# Reading an antibody interface with TusB, mutation by mutation

The target is TusB from Buchnera aphidicola subsp. Baizongia pistaciae, a small protein of the bacterial sulfur relay that modifies tRNA.

Target sequence: MLHILMRSPFETNMVLLMNMLESVDDILMLQNSVVLALKNNVFLNKILSYSVSMYALKQDLCARGILDNISPNVNVIGYNRFVDLTVKHKQQMSW

Starting antibody Fv: VH: QVQLVQSGAEVKKPGASVKVSCKASGYSFTNSAVHWVRQAPGQGLEWMGRIIPDEGITKYAPRLQDRVTMTRDTSTSTVYMELSSLRSEDTAVYYCARHLNINGYKYYYWGQGTTVTVSS VL: DVVMTQSPLSLPVTLGQPASISCKSSQSFQYGNNYYFVNWFQQRPGQSPRRLIYEGRPDGSGVPDRFSGSGSGTDFTLKISRVEAEDVGVYYCMQLVRSPYTFGQGTRLEIK

This is the structural model for those sequences.
Amino acid sequence: MLHILMRSPFETNMVLLMNMLESVDDILMLQNSVVLALKNNVFLNKILSYSVSMYALKQDLCARGILDNISPNVNVIGYNRFVDLTVKHKQQMSW
Amino acid sequence: QVQLVQSGAEVKKPGASVKVSCKASGYSFTNSAVHWVRQAPGQGLEWMGRIIPDEGITKYAPRLQDRVTMTRDTSTSTVYMELSSLRSEDTAVYYCARHLNINGYKYYYWGQGTTVTVSS
Amino acid sequence: DVVMTQSPLSLPVTLGQPASISCKSSQSFQYGNNYYFVNWFQQRPGQSPRRLIYEGRPDGSGVPDRFSGSGSGTDFTLKISRVEAEDVGVYYCMQLVRSPYTFGQGTRLEIK
């Protein structure tokens, strides 16, 4: 499943998200959710321990001025890779 | 370099339990799941379950869920698989394996295997 | 449980020739492109298994480009473009869509 996050982690049920994760799932961070990708984010290491891949849209990182502070364990992507994720996962959930 | 080092071979009688250890080095112990897979002599691979070492969260194959327990010790970077009520069909090589995501690359590392023999 | 069925179970191949191993799932998965969720492993004689292909891509450990995976629906294929002596071993497919995760029964690749 593709999990699409758009809101701040403080506005999202992060516990429910982690309870739903399977190793085949991918997480795509858009808009305000890209703050999860910061090196010091409290949820980042917890989510990574599920062995899921995490992706953040470059445009949203740049718009928030945080691109230089992103964890190396998060994949920074453009729109072409976003489309590839939707091809990989026909089922998706917005958070 | 990532390594998974397992405990040594064991011989057990039916009805006993076995606990196999898997020690991780060369990468953060708590940032990825550890899987257990066994291989009976001359047979294929069987997935037994996995543990997420950070919080100790487990998922077991339903066929084994009543007999298998996976635990971890973060102070020694070690995970354990315990199988109880052993039967002769539990004779196998037991592997730990780790699925890692590092800098956008995915890796799957295996331990060297632990032979468990169940005989009367 | 999802049953993964491999064919052939024994595959004798002449060095330098191509090889193809088939894997078929007992269920059509309701999600996406199932090809992305099938892994391929190689087990050389006397060794632990090694992953070759995940998500249609080579494993991060440095897999030779002669190995490739493909598939659609319930049918998946591992191809070796030119078999080398080091390719001797048993090959397994594994599905990661539904717990319990399951392997095919294995295909033994041998040099003629």

The site on TusB spans helices and loops, chiefly Met18 to Val24, Asn45 to Ser53 and Asp84 to Gln91. Antibody residues are always marked heavy or light, and numbering runs sequentially along each chain. All structures and outcomes here are computed predictions, not laboratory measurements. Each round mutates the current lead, initially the starting design, and is compared with it.

## Round 1: Heavy position 103

What happens when heavy asparagine 103, in CDR-H3, changes to histidine?

Prediction: It probably ranks worse, and the starting design stays. The asparagine only grazes target Pro72 and Asn73. The histidine cannot be placed reliably, so the contacts offer no explanation.

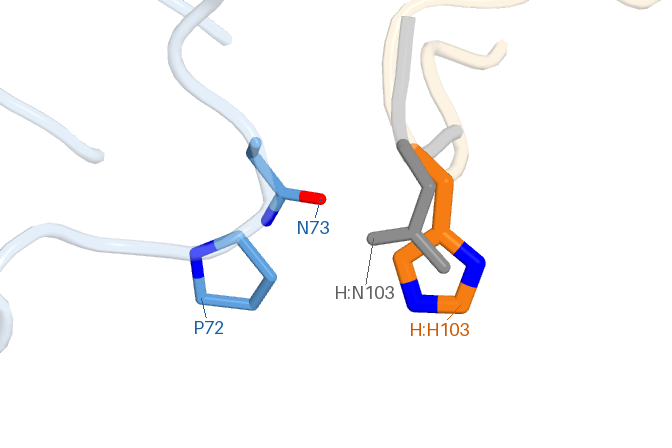
Heavy asparagine 103 to histidine near target Pro72 and Asn73, with the old side chain gray, the new one orange and target residues blue. Only one of the repeated predictions is pictured each time, with dashes for its possible hydrogen bonds; only those that persist from model to model count as bonds in the text.

## Round 2: Heavy positions 33 and 54

How does heavy alanine 33 to threonine, in CDR-H1, fare together with heavy aspartate 54 to phenylalanine, in CDR-H2?

Prediction: The pair ranks better and becomes the current lead. Alanine hydrogen-bonds to target Ser49 and Ser51 through its backbone alone. Threonine brings a hydroxyl and bonds to the Ser49 backbone and to Ser51. Phenylalanine rests against target Lys46, which aspartate hardly reached. Either mutation, or both, could account for the gain.

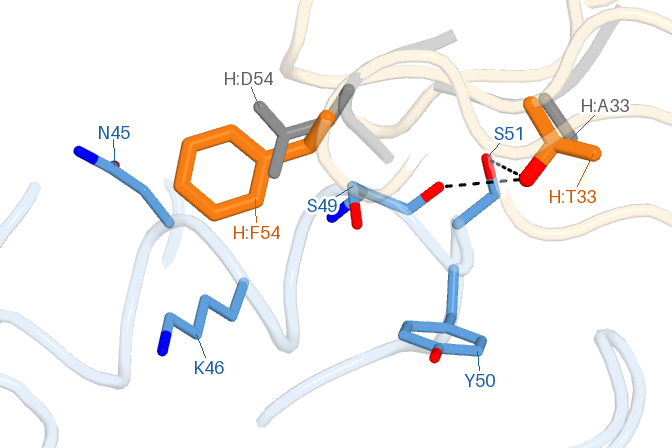
Heavy alanine 33 to threonine and aspartate 54 to phenylalanine, with target Lys46, Ser49 and Ser51.

## Round 3: Heavy position 31

Does heavy asparagine 31 to threonine, in CDR-H1, make a difference?

Prediction: The ranking hardly moves, so asparagine stays. It skims target Asn45, Leu48 and Ser49, whereas threonine settles against Asn45. Light Gln30 also gains hydrogen bonds while light Phe37 leaves target Val24, so gains and losses may offset each other.

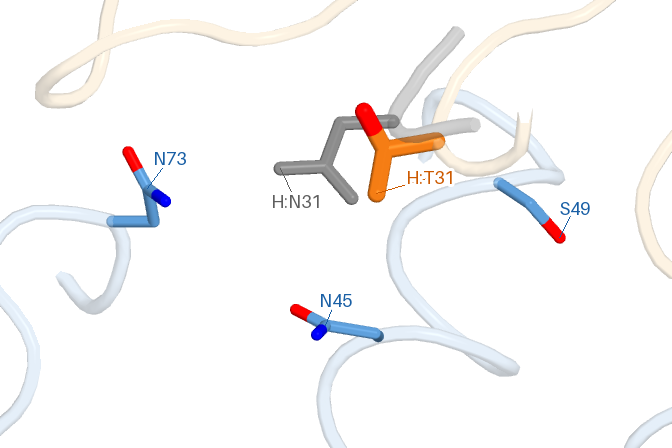
Heavy asparagine 31 to threonine, with target Asn45, Ser49 and Asn73.

## Round 4: Light position 32

What should we expect from light glycine 32 to lysine, in CDR-L1?

Prediction: It probably weakens predicted binding and is set aside. Glycine lies at the fringe of target Val87, Lys88 and Lys90, and lysine merely brushes Lys90. A positive charge may be unwelcome near these lysines, or the loop may need glycine's flexibility.

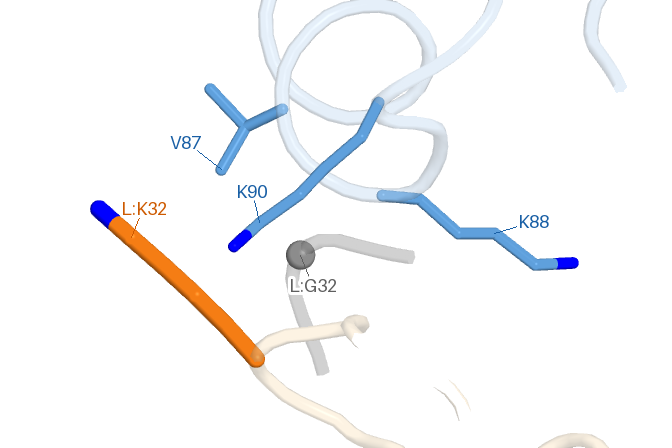
Light glycine 32 to lysine, with target Val87, Lys88 and Lys90.

## Round 5: Heavy position 33

What if we remove a methyl group, changing heavy threonine 33 to serine?

Prediction: The mutation is predicted to be tolerated, without displacing the current lead. Serine keeps the hydrogen bond to target Ser51 but loses the one to the Ser49 backbone, while heavy Asn101 gains a bond to the target Leu48 backbone. Either small hydroxyl side chain seems to serve.

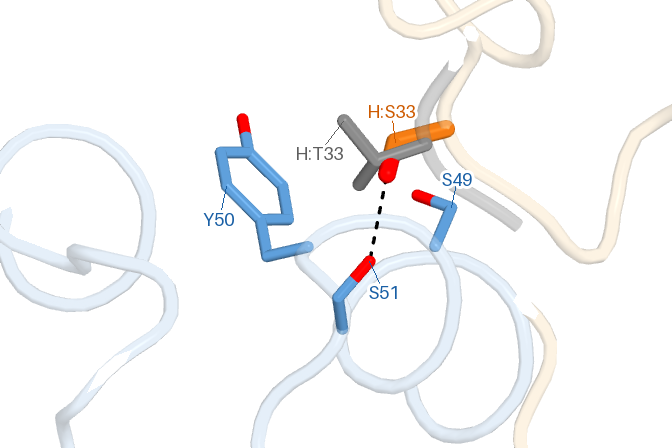
Heavy threonine 33 to serine, with target Ser49, Tyr50 and Ser51.

## Round 6: Heavy position 54

How does the interface respond to heavy phenylalanine 54 to glutamate?

Prediction: It ranks about the same, and phenylalanine remains. The ring's contact with target Lys46 disappears, and glutamate only skirts Asn45 and Ser49, though heavy Asn31 gains contacts nearby. The ring appears dispensable, which hints, without proving it, that threonine mattered more in round 2.

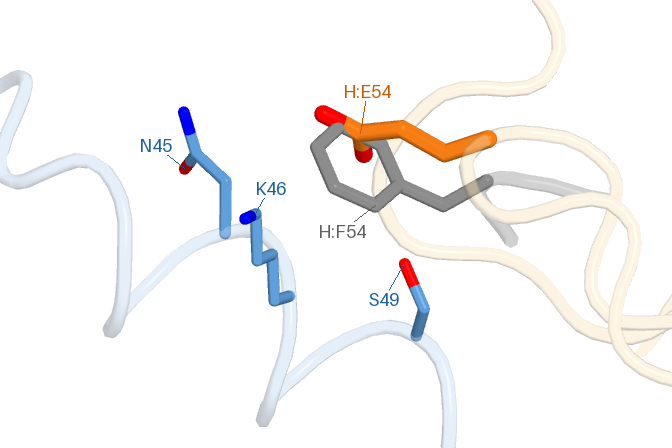
Heavy phenylalanine 54 to glutamate, with target Asn45, Lys46 and Ser49.

## Round 7: Heavy position 33

And an acid in CDR-H1, heavy threonine 33 to aspartate?

Prediction: This is expected to reduce affinity, so threonine stays. Threonine bonds to target Ser51 and the Ser49 backbone, whereas aspartate's placement is uncertain. One possible reason is the cost of stripping water from a charge beside uncharged partners.

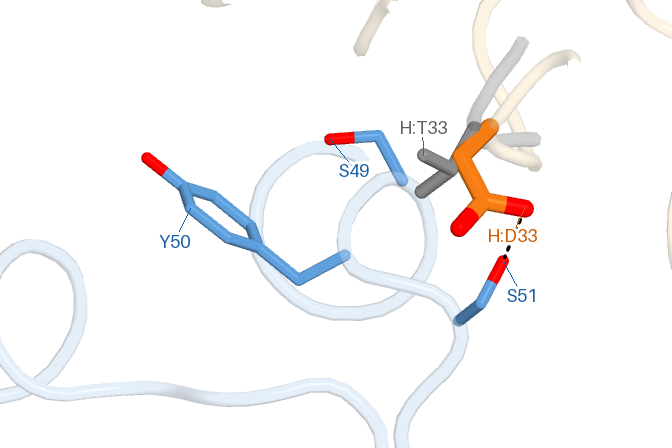
Heavy threonine 33 to aspartate, with target Ser49, Tyr50 and Ser51.

## Round 8: Heavy position 33

What about a neutral amide, heavy threonine 33 to asparagine?

Prediction: The variant ranks worse and is dropped. Asparagine retains the bond to target Ser51 but not to the Ser49 backbone, and light Tyr101 loses its bond to target Glu22. Serine gave up the same Ser49 bond without penalty, so asparagine's size or shape is the likelier problem.

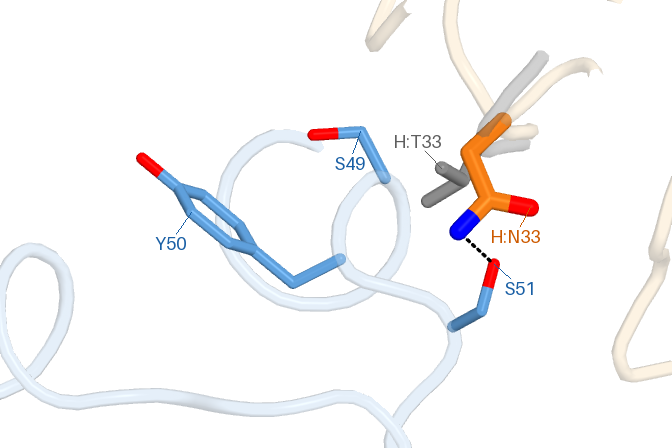
Heavy threonine 33 to asparagine, with target Ser49, Tyr50 and Ser51.

## Round 9: Heavy position 52

What follows from changing heavy isoleucine 52 to alanine, in CDR-H2?

Prediction: It is predicted to strengthen binding greatly and is carried forward. Both residues lie against target Ser49 and Tyr50, so the differences appear nearby. Heavy Thr33 gains hydrogen bonds to the backbones of those residues, heavy Asn31 meets target Leu48, and light Glu55 no longer sits near the like-charged target Asp26. Less bulk plausibly lets the heavy loops seat more closely.

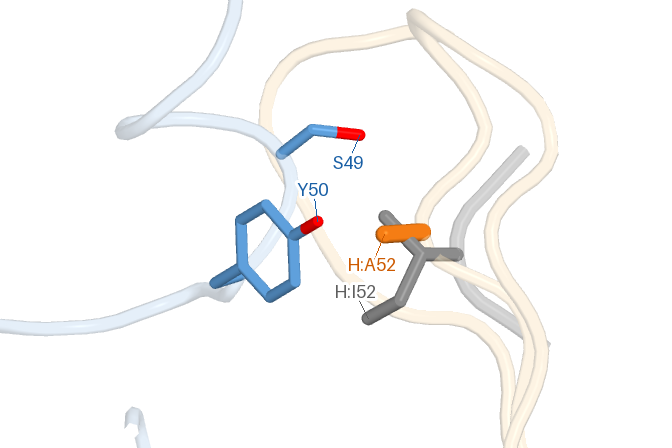
Heavy isoleucine 52 to alanine, with target Ser49 and Tyr50.

## Round 10: Light position 37

What does an added hydroxyl do in CDR-L1, with light phenylalanine 37 to tyrosine?

Prediction: Expected affinity is essentially unchanged, and phenylalanine stays. Its ring contacts target Val24 and Lys88. Tyrosine lies against Val24 and His89 and hydrogen-bonds to His89 and the Lys88 backbone. These bonds may only repay the hydroxyl's lost bonds to water.

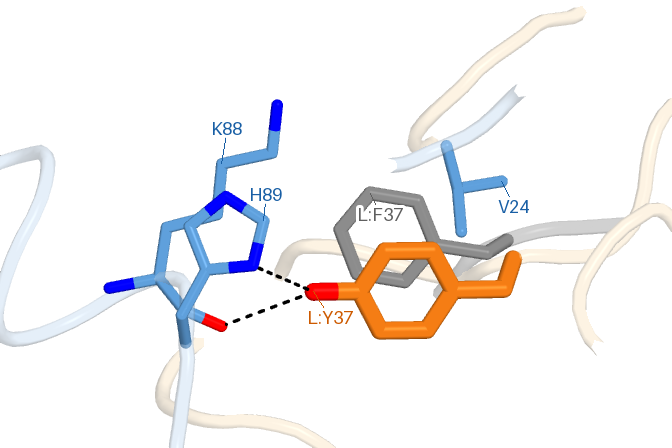
Light phenylalanine 37 to tyrosine, with target Val24, Lys88 and His89.

## Round 11: Light position 55

Where does light glutamate 55 to tryptophan, in CDR-L2, leave us?

Prediction: The mutation is predicted to be damaging and is not kept. Glutamate forms a salt bridge with target Lys88. Tryptophan leans on that lysine but cannot balance its charge. Although other contacts shift too, the lost charge pairing is a likely cause.

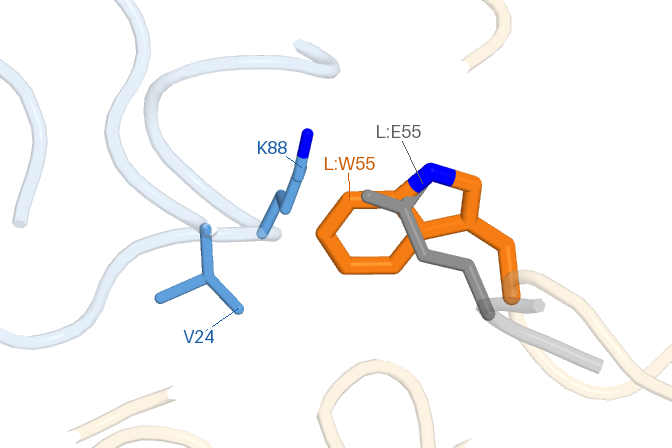
Light glutamate 55 to tryptophan, with target Val24 and Lys88.

## Round 12: Heavy position 101

How does CDR-H3 take heavy asparagine 101 to valine?

Prediction: It ranks level with the current lead, which stands. Asparagine's hydrogen bond to the target Ser51 backbone gives way to nonpolar contact with that residue. Heavy Thr33 loses bonds to the target backbone while light Gln30 gains contacts, apparently an even trade.

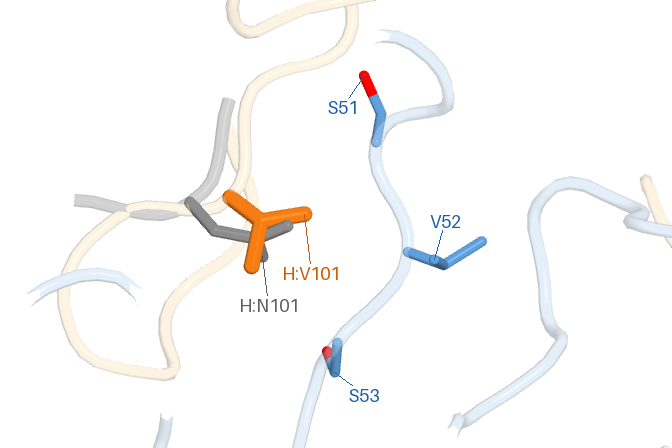
Heavy asparagine 101 to valine, with target Ser51, Val52 and Ser53.

## Round 13: Light position 31

Does ring size matter when light tyrosine 31, in CDR-L1, changes to tryptophan?

Prediction: Modelled binding is much the same, so tyrosine remains. It makes glancing contact with target Met1 and Lys88 through Lys90, whereas tryptophan sits against His89 and Lys90. Fuller contact here brings no evident benefit.

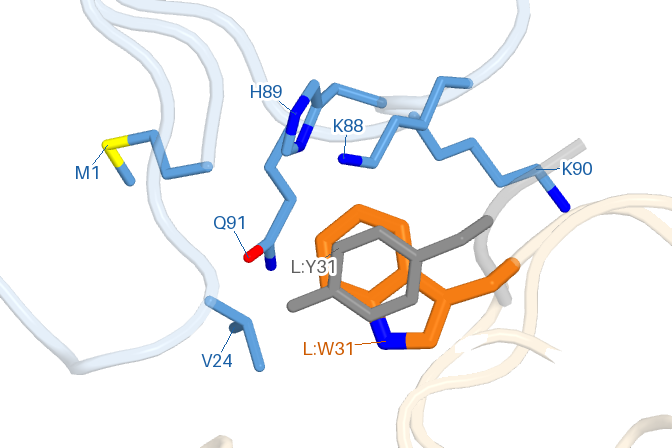
Light tyrosine 31 to tryptophan, with target Met1, Lys88, His89 and Lys90.

## Round 14: Heavy position 101

What would you expect of heavy asparagine 101 to isoleucine?

Prediction: It is expected to enhance affinity, and the variant becomes the current lead. Isoleucine gives up the bond to the target Ser51 backbone but nestles against both Ser51 and Val52, while heavy Thr33 picks up a bond to that backbone. One carbon larger than valine, isoleucine may have just the reach to make the trade worthwhile.

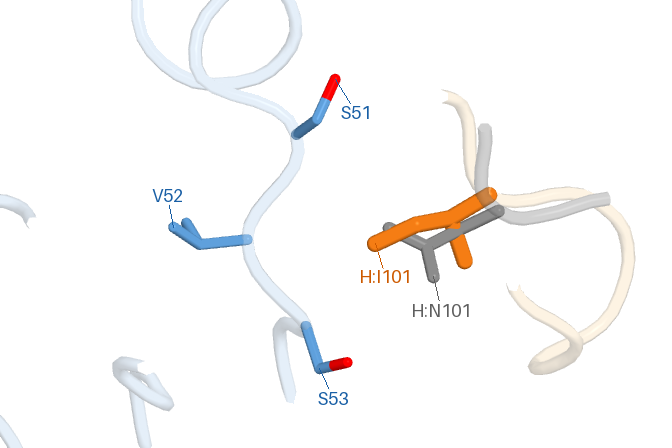
Heavy asparagine 101 to isoleucine, with target Ser51, Val52 and Ser53.

## Round 15: Heavy position 33

With heavy Ala52 and Ile101 now present, how does heavy threonine 33 to serine fare?

Prediction: Again it is predicted to be tolerated, and threonine stays. Threonine's side-chain bonds to the target backbone from Ser49 to Ser51 are lost. Serine still bonds to Ser51, touches Tyr50 and pairs backbone to backbone with Ser49, which may compensate.

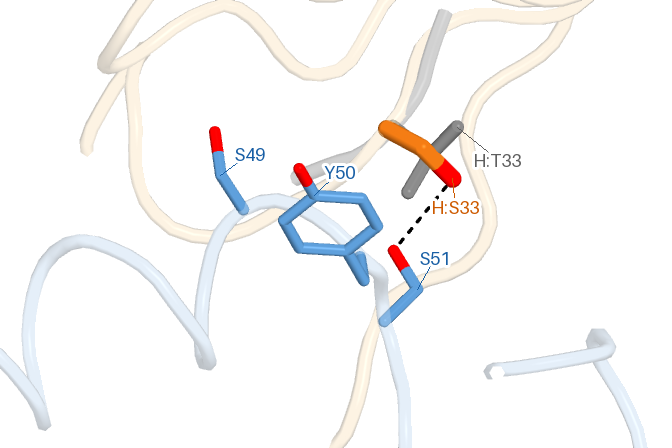
Heavy threonine 33 to serine, beside target Ser49, Tyr50 and Ser51.

## Round 16: Light positions 35 and 96

What comes of combining light tyrosine 35 to aspartate, in CDR-L1, with light leucine 96 to glutamine, in CDR-L3?

Prediction: The pair ranks far worse and is discarded. Tyrosine covers target Val87 and Lys88, whereas aspartate finds no lasting contact. Glutamine keeps leucine's contact with target Ser23 and adds Val24. Across the interface, heavy Thr33 loses hydrogen bonds. Removal of the ring is a plausible cause, but neither mutation is tested alone.

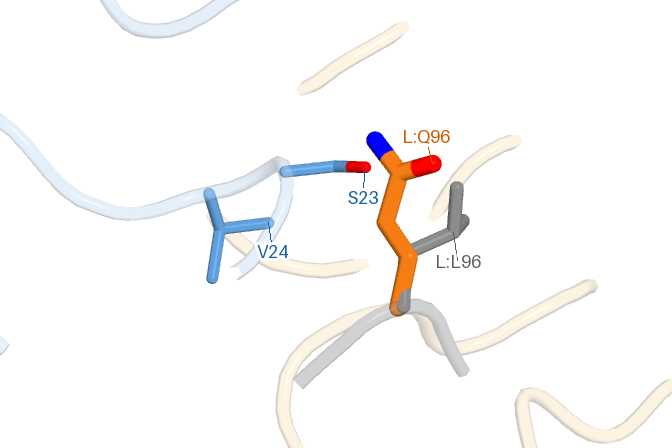
Light leucine 96 to glutamine, with target Ser23 and Val24.

## Round 17: Light position 37

What does light phenylalanine 37 to tyrosine do in the presence of heavy Ile101?

Prediction: The ranking holds steady, and phenylalanine is retained. Tyrosine preserves the contacts with target Val24 and Lys88 and again bonds to His89 and the Lys88 backbone. Heavy Lys106 also comes near target Lys88, a possible repulsion, but the added bonds bring no net gain in either setting.

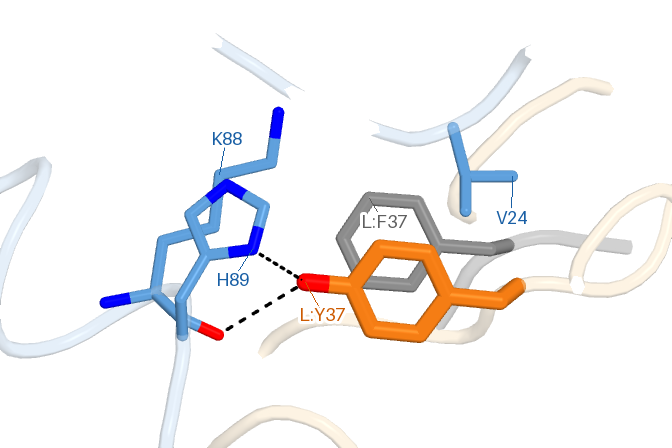
Light phenylalanine 37 to tyrosine, beside target Val24, Lys88 and His89.

## Round 18: Heavy position 53

What happens to the design with heavy proline 53 to leucine, in CDR-H2?

Prediction: Binding is predicted to weaken slightly, so proline stays. Proline rests on target Ser49, which leucine scarcely reaches, and heavy Thr33 loses bonds to the target Tyr50 and Ser51 backbones. Proline's rigidity may help hold these neighboring loops in position.

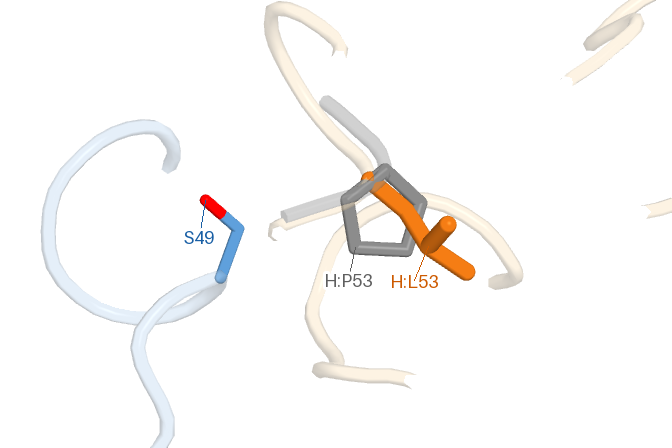
Heavy proline 53 to leucine, with target Ser49.

## What TusB wants from a binder

The best design comes from round 14 and ranks far better than the start, with a confidently predicted interface. Its mutations are all in the heavy chain: alanine 33 to threonine, isoleucine 52 to alanine, aspartate 54 to phenylalanine and asparagine 101 to isoleucine.

Final sequence: VH: QVQLVQSGAEVKKPGASVKVSCKASGYSFTNSTVHWVRQAPGQGLEWMGRIAPFEGITKYAPRLQDRVTMTRDTSTSTVYMELSSLRSEDTAVYYCARHLIINGYKYYYWGQGTTVTVSS VL: DVVMTQSPLSLPVTLGQPASISCKSSQSFQYGNNYYFVNWFQQRPGQSPRRLIYEGRPDGSGVPDRFSGSGSGTDFTLKISRVEAEDVGVYYCMQLVRSPYTFGQGTRLEIK

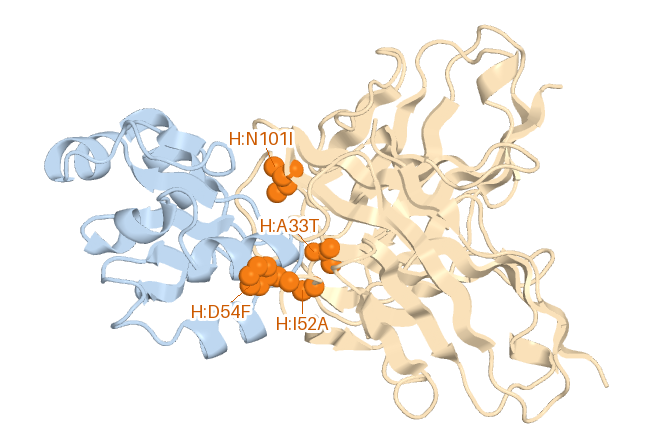
The whole final complex, with the target pale blue, the binder pale orange and side chains that differ from the start as orange spheres.

The predictions favor a close fit around target Ser49 to Val52. That means a small hydroxyl side chain, threonine or serine, at heavy 33, compact alanine at heavy 52 and isoleucine at heavy 101, with a mild preference for proline at heavy 53. On the flanks, heavy Glu55 and heavy Lys59 form modelled salt bridges with target Lys46 and Glu22, respectively, though neither is tested by mutation.

Around target Lys88, the predictions favor an acidic partner at light 55 and accept either phenylalanine or tyrosine at light 37. They also favor keeping aromatic light Tyr35 on target Val87 and Lys88 together with light Leu96 on target Ser23.

They disfavor aspartate or asparagine at heavy 33, isoleucine's bulk at heavy 52, tryptophan at light 55 and the joint polar replacement of light 35 and 96. Lysine at light 32 and histidine at heavy 103 are probably best avoided too. Extra contacts at heavy 31, light 31 and light 37 leave predicted binding about unchanged, suggesting that how the loops seat matters more than simply adding contacts.